# Mutating an antibody against an Eisenbergiella carrier domain

The target is a carrier domain-containing protein from Eisenbergiella, possibly one domain of it: MMEKNIEKKVFNIFNKFVSGDRLDLLWNKERDSCLTSEIWGFSALDMLVLYFEIEKEFNIKAESYMVLEYGFSTVNKILRILQGGEVKG

The starting antibody Fv, numbered sequentially along each chain, is: VH: EVQLVQSGAEVKKPGDSLKISCKGSGYTFTDDYWGWVRQKPGKGLEWMGIILPEFSYKRYSPSSLGQVSISVDKSISTAYLQWSSLKASDTAMYYCARLQLTQVGGRPTLYIEYWGQGTLVTVSS VL: QSVLTQPPSVSAAPGQKVTISCSGSNSNIGRMSVSWYQQLPETAPKLLIYENSNRPSGIPDRFSGSKSGTSATLGITGLQTGDEADYYCGTDDHSSVLIVFGTGTKVTVL

Modelled complex:
């Protein structure tokens, strides 16, 4: 339930970048594909804004370029960080 | 109405330090995105760098990295450009910029929405 | 620093049309939005076009922008003496958050 709520929130953030049917296709088939690859097509600006939206939504703080480049490179990596990270309670 | 008012012209010598400022005013600034643009005498526009304080994000152009420092004081809506040691090649007009970051059609876009009036910096040997 | 290439100058008589090209690559114009800036003599630049073709409030519709492939074009119809200025295209770089300007085009009204 909580993991599904996190995934729904991340999906809604992605919907700002990739619309409707295209997002559904990518979400179902390409969660392990690099966001900056031609499949997802995110620019450096897209990645910065995505990172900010996730930081704001989940109240995380990660200024490291390594988190931006390694931890946020795919949908599944983002979900793994958010589901296993700061939500210990 | 947005206005960007920059500090006055400077005449300096090589090796001097300098900090110039740009104060923003106007209605609702939901984002605090600043940049600096250099224009050497008789030349075109050259991007120097960006600062997004809410995101703790800075990015300098290759020619500016290690040469200047960009900073913001959010409490007074003021951006700064600072040199620790000026060179004669730093002679230029310096414009501050307020950036707009929008997401229309699914992709973020970035452009300069407002420009300051410029600060002329002259560094003579 | 990567630059976008523009013609150094264009000219036309009052009332006529000029176009200004801005040539880039797939790492900038091909994937990123283009903006245009007007710099009147001895003044700061001003935003003229954003997001390839949009005009901010106060910019008349005789200024138009378009993009095709790795090139962008600024059009000015009904040319006026007050349009004598330098015009710069600008875009973000796909691989880093950096604005890249064109080389600039001086418009002269004959």
């Amino acid at each position: 339930m909580m993991e599904k709520n996190i995934e729904k929130k991340v999906f809604n953030i992605f919907n700002k970048f990739v619309s409707g049917d295209r997002l559904d296709l990518l979400w179902n088939k390409e969660r392990d594909s690099c966001l900056t690859s031609e499949i997802w097509g995110f620019s450096a600006l897209d990645m910065l804004v995505l990172y900010f939206e996730i930081e704001k939504e989940f109240n995380i703080k990660a200024e490291s370029y390594m988190v931006l480049e390694y931890g946020f490179s795919t949908v599944n990596k983002i979900l793994r960080i958010l589901q296993g990270g700061e939500v210990k309670g | 109405e947005v206005q960007l008012v920059q500090s006055g012209a400077e005449v300096k010598k090589p090796g001097d330090s300098l900090k110039i400022s740009c104060k923003g005013s106007g209605y609702t600034f939901t984002d605090d995105y600043w940049g600096w643009v250099r224009q050497k005498p008789g030349k075109g526009l050259e991007w120097m760098g960006i600062i997004l304080p809410e995101f703790s994000y800075k990015r300098y152009s290759p020619s500016s990295l290690g040469q200047v420092s960009i900073s913001v004081d959010k409490s007074i809506s003021t951006a700064y450009l600072q040199w620790s040691s000026l060179k004669a090649s730093d002679t230029a007009m310096y414009y501050c910029a307020r950036l707009q970051l929008t997401q229309v059609g699914g992709r973020p876009t970035l452009y300069i929405e407002y420009w300051g009036q410029g600060t002329l910096v002259t560094v003579s040997s | 620093q990567s630059v976008l290439t523009q013609p150094p100058s264009v000219s036309a008589a009052p009332g006529q049309k000029v176009t200004i090209s801005c040539s880039g690559s797939n790492s900038n114009i091909g994937r990123m939005s283009v903006s245009w800036y007007q710099q009147l003599p001895e003044t700061a630049p001003k935003l003229l076009i954003y997001e390839n073709s949009n005009r901010p409030s106060g910019i008349p519709d005789r200024f138009s922008g378009s993009k095709s492939g790795t090139s962008a074009t600024l059009g000015i119809t009904g040319l006026q003496t007050g349009d004598e200025a330098d015009y710069y295209c600008g875009t973000d770089d796909h691989s880093s958050v950096l604005i890249v300007f064109g080389t600039g085009t001086k418009v002269t009204v004959l």

All structures and binding effects here come from computer prediction, not from laboratory experiments.

## Heavy CDR3 and its neighboring loops

The first mutant has phenylalanine in place of heavy Arg107, arginine in place of heavy Pro108 and glutamine in place of light Arg31. Heavy Arg107 forms a salt bridge with the target's Asp46 and a hydrogen bond to its Gly41 backbone. Heavy Pro108 rests on target Phe17, Leu45, Asp46 and Val49, while light Arg31 grazes Gly41. The mutant underperforms badly in silico and cannot be placed reliably on the target. Losing the salt bridge and pushing a charge against a greasy patch are both plausible causes.

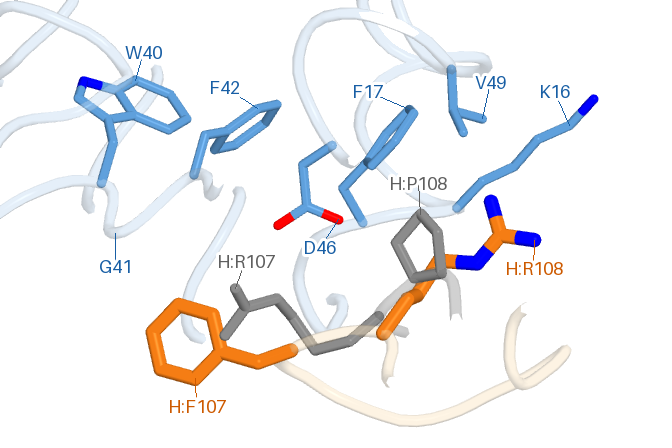
Arginine at heavy 108 and phenylalanine at heavy 107 near target Phe17, Gly41 and Asp46, with old side chains gray, new ones orange and target residues blue. Throughout, dashed lines are the polar contacts of just the one model drawn; only those that persist from model to model count as bonds in the text.

Next come tyrosine in place of heavy Ser56, leucine in place of heavy Tyr57, isoleucine in place of heavy Gly106 and tyrosine in place of light Val97. The serine has no stable contact, the tyrosine lies against target Leu48, the glycine brushes Lys16 and Phe17, and the valine sits on Ala44 and Leu45. This set is predicted to diminish binding sharply. With no trustworthy pose, there are no contacts to explain why.

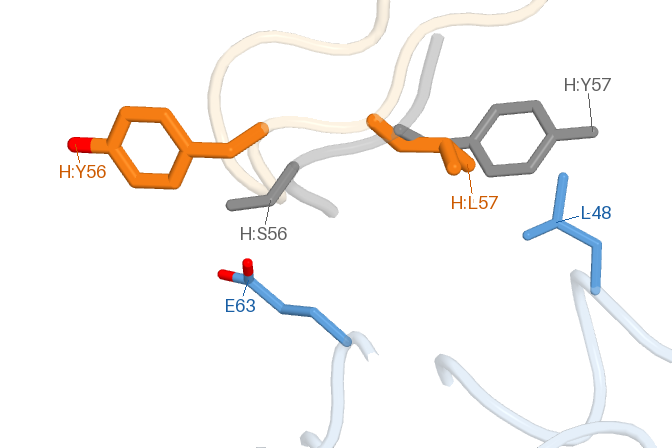
Leucine at heavy 57 and tyrosine at heavy 56, overlaid on the earlier pose near target Leu48 and Glu63.

Another mutant puts glutamine in place of heavy Phe55, proline in place of heavy Ser56 and proline in place of heavy Leu101. The phenylalanine contacts target Phe52, the serine is free, and the leucine covers Leu45 and Val49. It comes out behind in the prediction. The glutamine still meets Phe52 and hydrogen-bonds to Glu55, but heavy Pro101 hardly reaches Val49, so lost hydrophobic packing may outweigh the new bond.

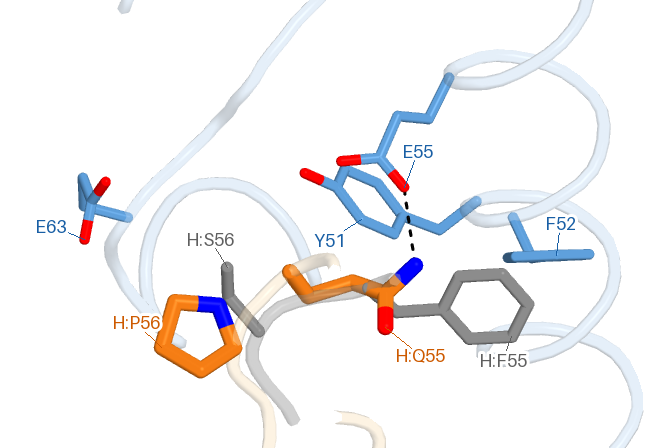
Glutamine at heavy 55 and proline at heavy 56 near target Phe52 and Glu55, with the old binder overlaid on the new pose.

Lysine in place of heavy Arg107 changes only the partner of target Asp46 and Gly41. The mutant underperforms in silico. The salt bridge survives but the Gly41 hydrogen bond disappears, suggesting that charge alone does not do the whole job.

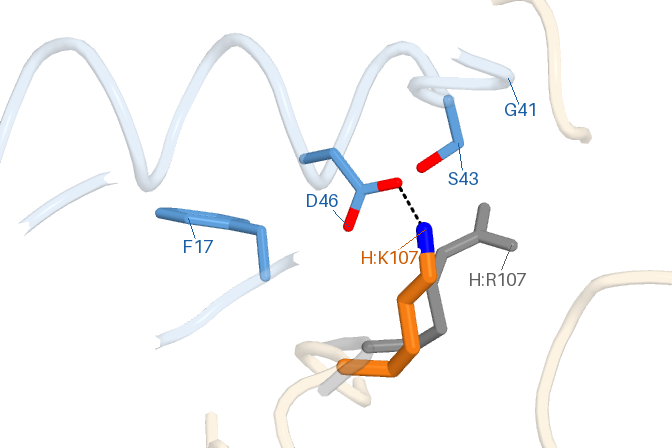
Lysine at heavy 107 beside target Gly41 and Asp46.

Tyrosine in place of heavy Pro108 alters the residue lying over target Phe17, Leu45, Asp46 and Val49. It is predicted to boost binding greatly and becomes the baseline. The tyrosine covers the same three hydrophobic residues, its backbone hydrogen-bonds to Asp46, and heavy Leu110 now meets Leu45. Proline has no backbone NH to donate, so the gain probably combines a freed amide with a broad ring suited to this nonpolar surface.

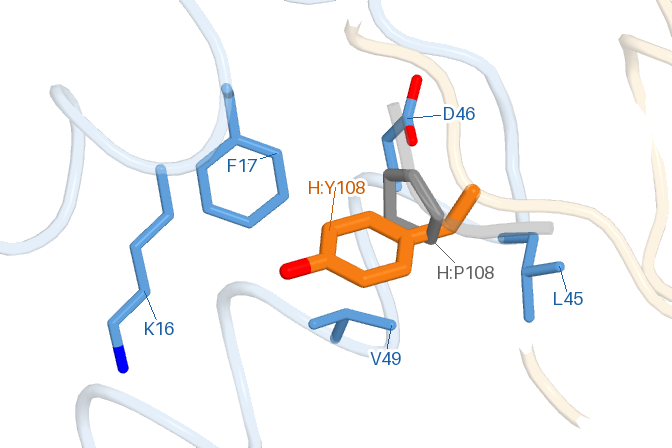
Tyrosine at heavy 108 among target Phe17, Leu45, Asp46 and Val49.

## The helix face around target Leu48 and Phe52

On this baseline, a mutant carries glutamine in place of heavy Leu52, glutamate in place of heavy Leu110 and leucine in place of light Arg31. The old residues touch target Phe52, Leu45 and, faintly, Glu38, respectively. The prediction puts it behind. Both polar replacements keep their hydrophobic partners, light Leu31 has no lasting contact, and heavy Leu101 loses Leu45 and Val49. Burying polar groups is a likely cost, despite added packing on Leu48.

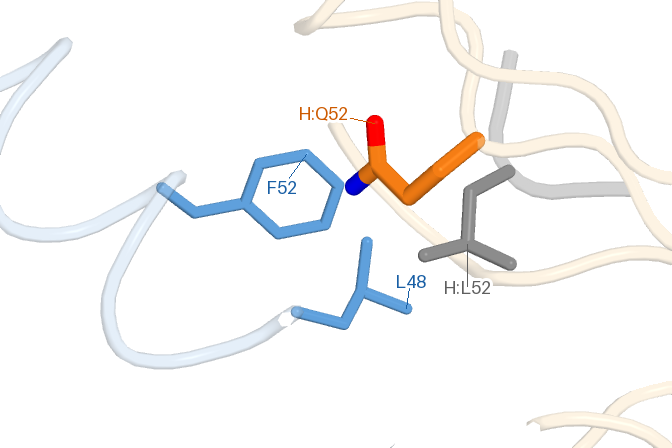
Glutamine at heavy 52 near target Leu48 and Phe52.

Now consider isoleucine in place of heavy Tyr57, which contacts target Leu48, with lysine in place of light Arg31 and valine in place of light Ser96, which skim Glu38 and Ala44. The mutant draws about level in silico and is not kept. The isoleucine reaches both Leu48 and Phe52, while the new light residues contribute little contact. Heavy 57 apparently tolerates a branched hydrophobic side chain.

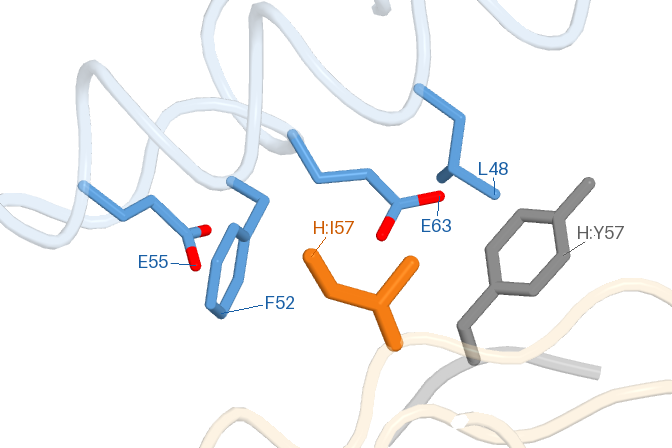
Isoleucine at heavy 57 near target Leu48 and Phe52.

Histidine in place of heavy Leu52 changes just one neighbor of target Phe52. It is predicted to diminish binding. The histidine still lies against that ring but, like the earlier glutamine, is more polar than leucine, which probably suits the site less well.

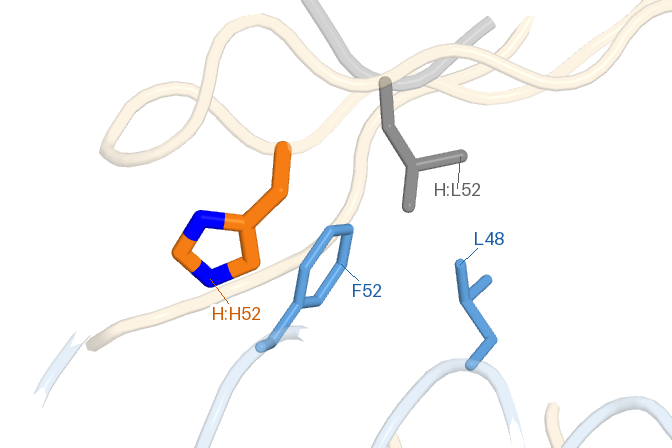
Histidine at heavy 52 near target Leu48 and Phe52.

## The target segments around Phe17 and Gly41

The next mutant has tyrosine in place of heavy Phe55, tyrosine in place of heavy Gly106, glutamine in place of heavy Thr109 and threonine in place of light Ser95. The phenylalanine rests on target Phe52. The others make only glancing contacts: the glycine with Phe17 and Asp46, the threonine with Leu45 and the serine with Ala44. The mutant outperforms the baseline in silico, and all four mutations carry forward. Heavy Tyr106 spreads over Phe17, Val18 and Ser19, heavy Tyr55 adds Glu55, and the other two remain marginal. The extra buried surface may explain the gain, though no mutation is isolated.

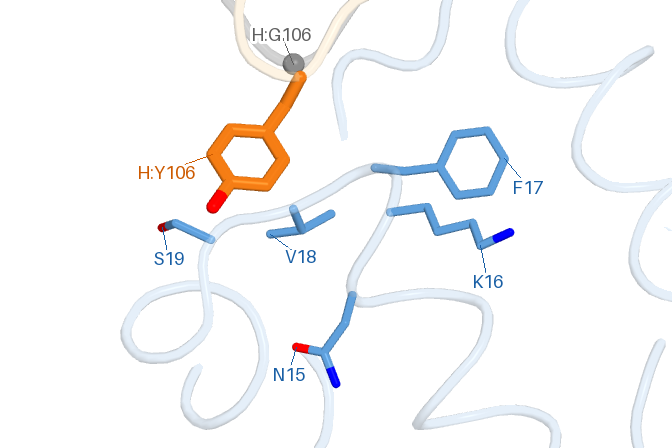
Tyrosine at heavy 106 beside target Phe17, Val18 and Ser19.

Phenylalanine in place of heavy Tyr33, which grazes target Phe52, then accompanies asparagine in place of heavy Gln103, which hydrogen-bonds to the Lys16 backbone, and lysine in place of heavy Arg107, the partner of Gly41 and Asp46. Together they come out ahead in the prediction and form the new baseline. The phenylalanine makes no stable contact, and the asparagine keeps the Lys16 bond. This time the lysine holds both Asp46 and Gly41, so its fit seems to depend on its surroundings. The contacts do not explain the improvement itself.

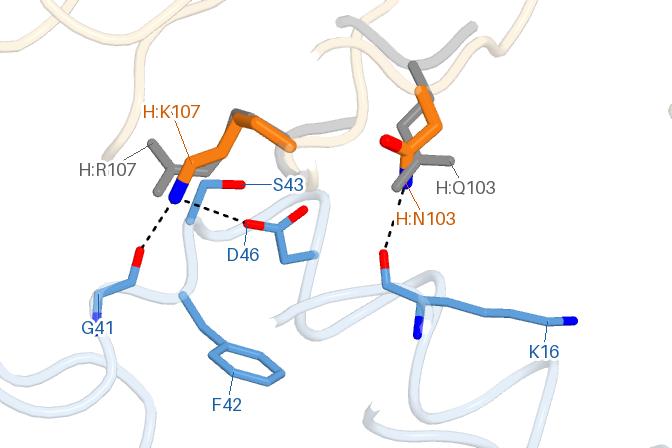
Lysine at heavy 107 and asparagine at heavy 103 near target Lys16, Gly41 and Asp46.

## Target Leu45 and the surrounding surface

A further mutant uses asparagine in place of heavy Lys107, methionine in place of heavy Tyr108, tyrosine in place of light Arg31 and leucine in place of light Val97. The old heavy pair holds target Gly41, Asp46 and the Phe17, Leu45 and Val49 patch. The arginine skims Glu38, and the valine contacts Ala44 and Leu45. Predicted binding drops steeply. The methionine keeps the tyrosine's contacts and light Tyr31 bonds to the Gly41 backbone, but the salt bridge becomes a neutral hydrogen bond. Light Leu97 also misses Ala44, and heavy Tyr106 loses its packing. Any of these losses could contribute.

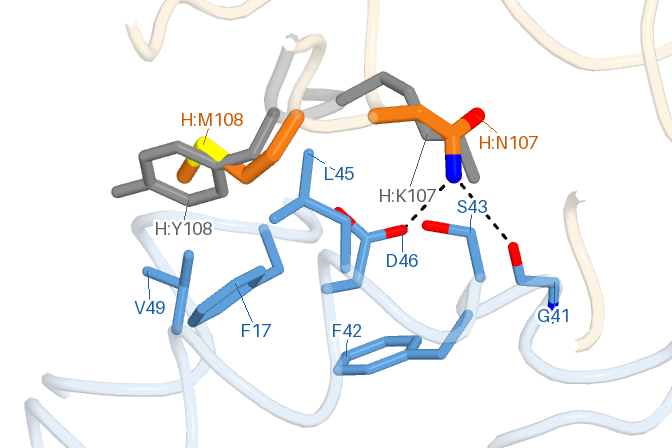
Methionine at heavy 108 and asparagine at heavy 107 near target Phe17, Gly41, Leu45 and Asp46.

Next are phenylalanine in place of heavy Tyr55, asparagine in place of heavy Tyr108, tyrosine in place of light His94 and aspartate in place of light Val97. The heavy tyrosines cover target Phe52 and Glu55 and the Phe17 patch, respectively. The histidine touches Ser43 and bonds backbone to backbone with Ala44, while the valine meets Ala44 and Leu45. The mutant finishes far behind in the prediction. Heavy Phe55 shifts toward Leu48 and Tyr51, heavy Asn108 loses Phe17, light Tyr94 loses the Ala44 bond, and light Asp97 leaves Leu45. New hydrogen bonds to Asp46 and Ala44 seem poor compensation.

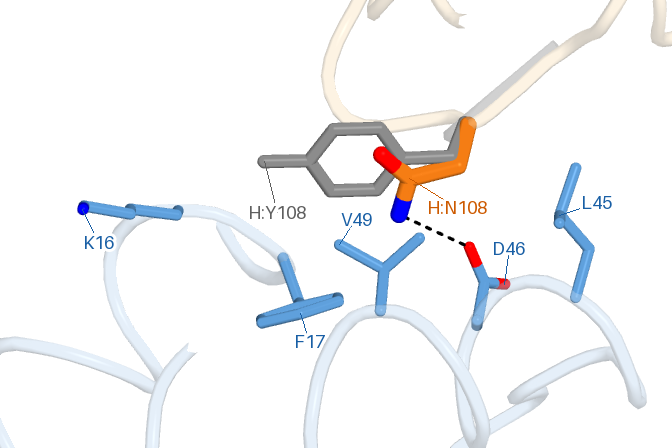
Asparagine at heavy 108 near target Phe17, Leu45, Asp46 and Val49.

Lysine in place of heavy Tyr57 is then combined with glutamine in place of heavy Asn103, tryptophan in place of heavy Tyr108 and isoleucine in place of light Thr95. The old residues contact target Leu48, the Lys16 backbone, the Phe17 patch and, weakly, Ala44. The combination underperforms heavily in silico. The lysine abandons Leu48 and only brushes Glu55 and Ala62, while the other three preserve their contacts. Uncovering Leu48 is the visible loss, though tryptophan's bulk could also matter.

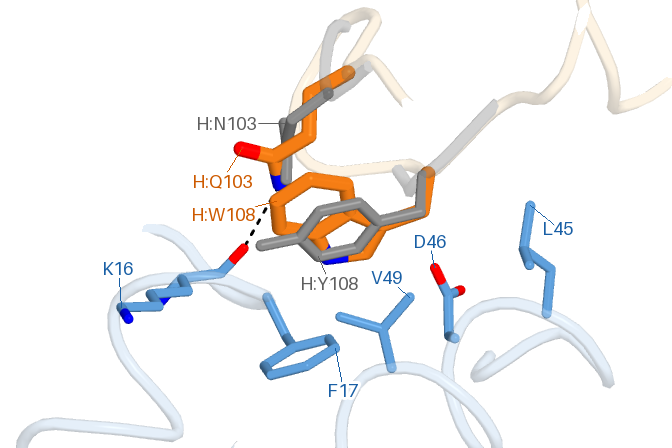
Tryptophan at heavy 108 and glutamine at heavy 103 near target Lys16, Phe17, Leu45 and Val49.

Phenylalanine in place of heavy Tyr55, on its own, removes a hydroxyl from the ring touching target Phe52 and Glu55. Predicted binding is essentially unchanged, and the tyrosine stays. The phenylalanine keeps both contacts and adds Lys56, so the hydroxyl appears dispensable.

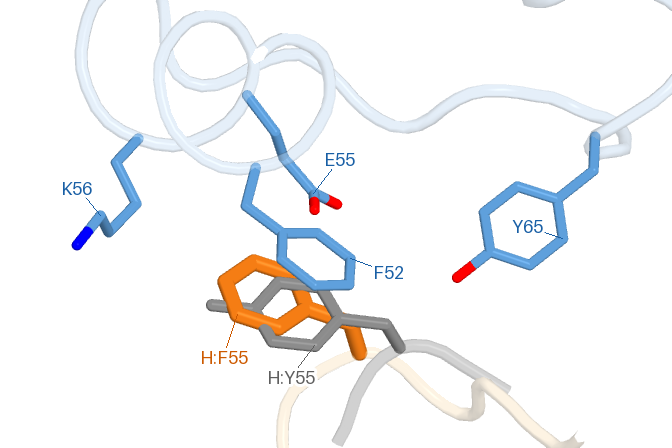
Phenylalanine at heavy 55 near target Phe52, Glu55 and Lys56.

Aspartate in place of heavy Tyr106 replaces the ring spanning target Phe17, Val18 and Ser19. This mutation is predicted to diminish binding severely. The aspartate touches Phe17 and hydrogen-bonds to Ser19 but loses Val18. A short, charged side chain is probably a poor cover for this largely nonpolar spot.

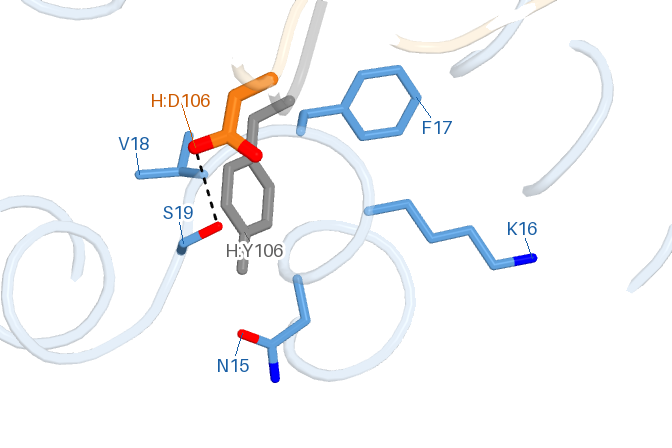
Aspartate at heavy 106 beside target Phe17, Val18 and Ser19.

Another mutant has asparagine in place of heavy Tyr108, aspartate in place of light Thr95 and aspartate in place of light Val97. The tyrosine covers the Phe17 patch, the threonine grazes target Ala44, and the valine rests on Ala44 and Leu45. It comes out well behind in the prediction. Again heavy Asn108 misses Phe17 and light Asp97 misses Leu45. Heavy Lys107 also loses Gly41 and Asp46, and light His94 loses Ser43. New packing appears around Leu45 and Leu48, suggesting that the antibody shifts away from its polar anchors.

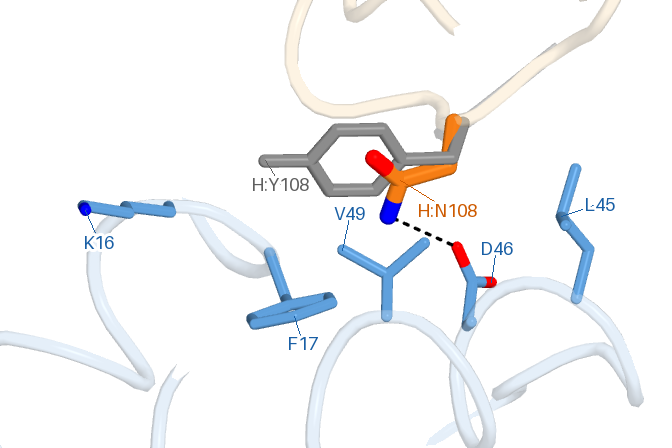
Asparagine at heavy 108 near target Phe17, Leu45, Asp46 and Val49.

## The whole interface

The best design carries heavy Phe33, Tyr55, Asn103, Tyr106, Lys107, Tyr108 and Gln109, plus light Thr95. It far outperforms the start in silico, with a confidently modelled interface.

Its sequence is: VH: EVQLVQSGAEVKKPGDSLKISCKGSGYTFTDDFWGWVRQKPGKGLEWMGIILPEYSYKRYSPSSLGQVSISVDKSISTAYLQWSSLKASDTAMYYCARLQLTNVGYKYQLYIEYWGQGTLVTVSS VL: QSVLTQPPSVSAAPGQKVTISCSGSNSNIGRMSVSWYQQLPETAPKLLIYENSNRPSGIPDRFSGSKSGTSATLGITGLQTGDEADYYCGTDDHTSVLIVFGTGTKVTVL

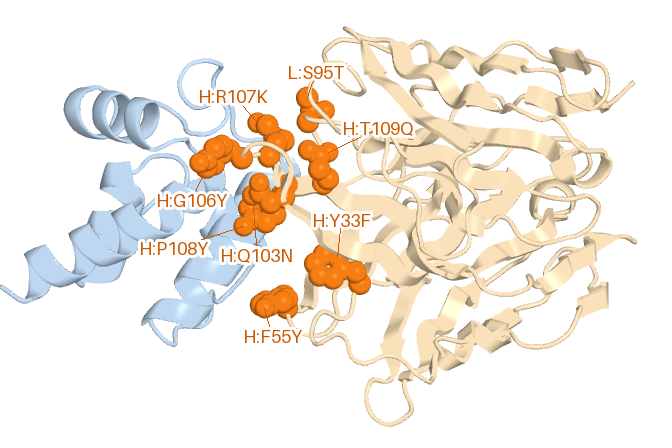
The final complex, with the target pale blue, the binder pale orange and side chains that differ from the start as orange spheres.

The predictions favor hydrophobic cover for target Phe17, Leu45 and Val49, above all from tyrosine at heavy 108, supported by leucines at heavy 101 and 110 and valine at light 97. They prefer tyrosine to aspartate at heavy 106, over target Phe17 to Ser19. Target Leu48 and Phe52 suit leucine at heavy 52, an aromatic ring at heavy 55, and tyrosine or isoleucine at heavy 57.

Around this core, the favored designs keep a positive side chain at heavy 107 that reaches both Asp46 and Gly41, an amide at heavy 103 for the Lys16 backbone, and light His94 and Met32 against the Ser43 region. The predictions argue against placing polar or charged groups on the hydrophobic surfaces, even when they offer an extra hydrogen bond.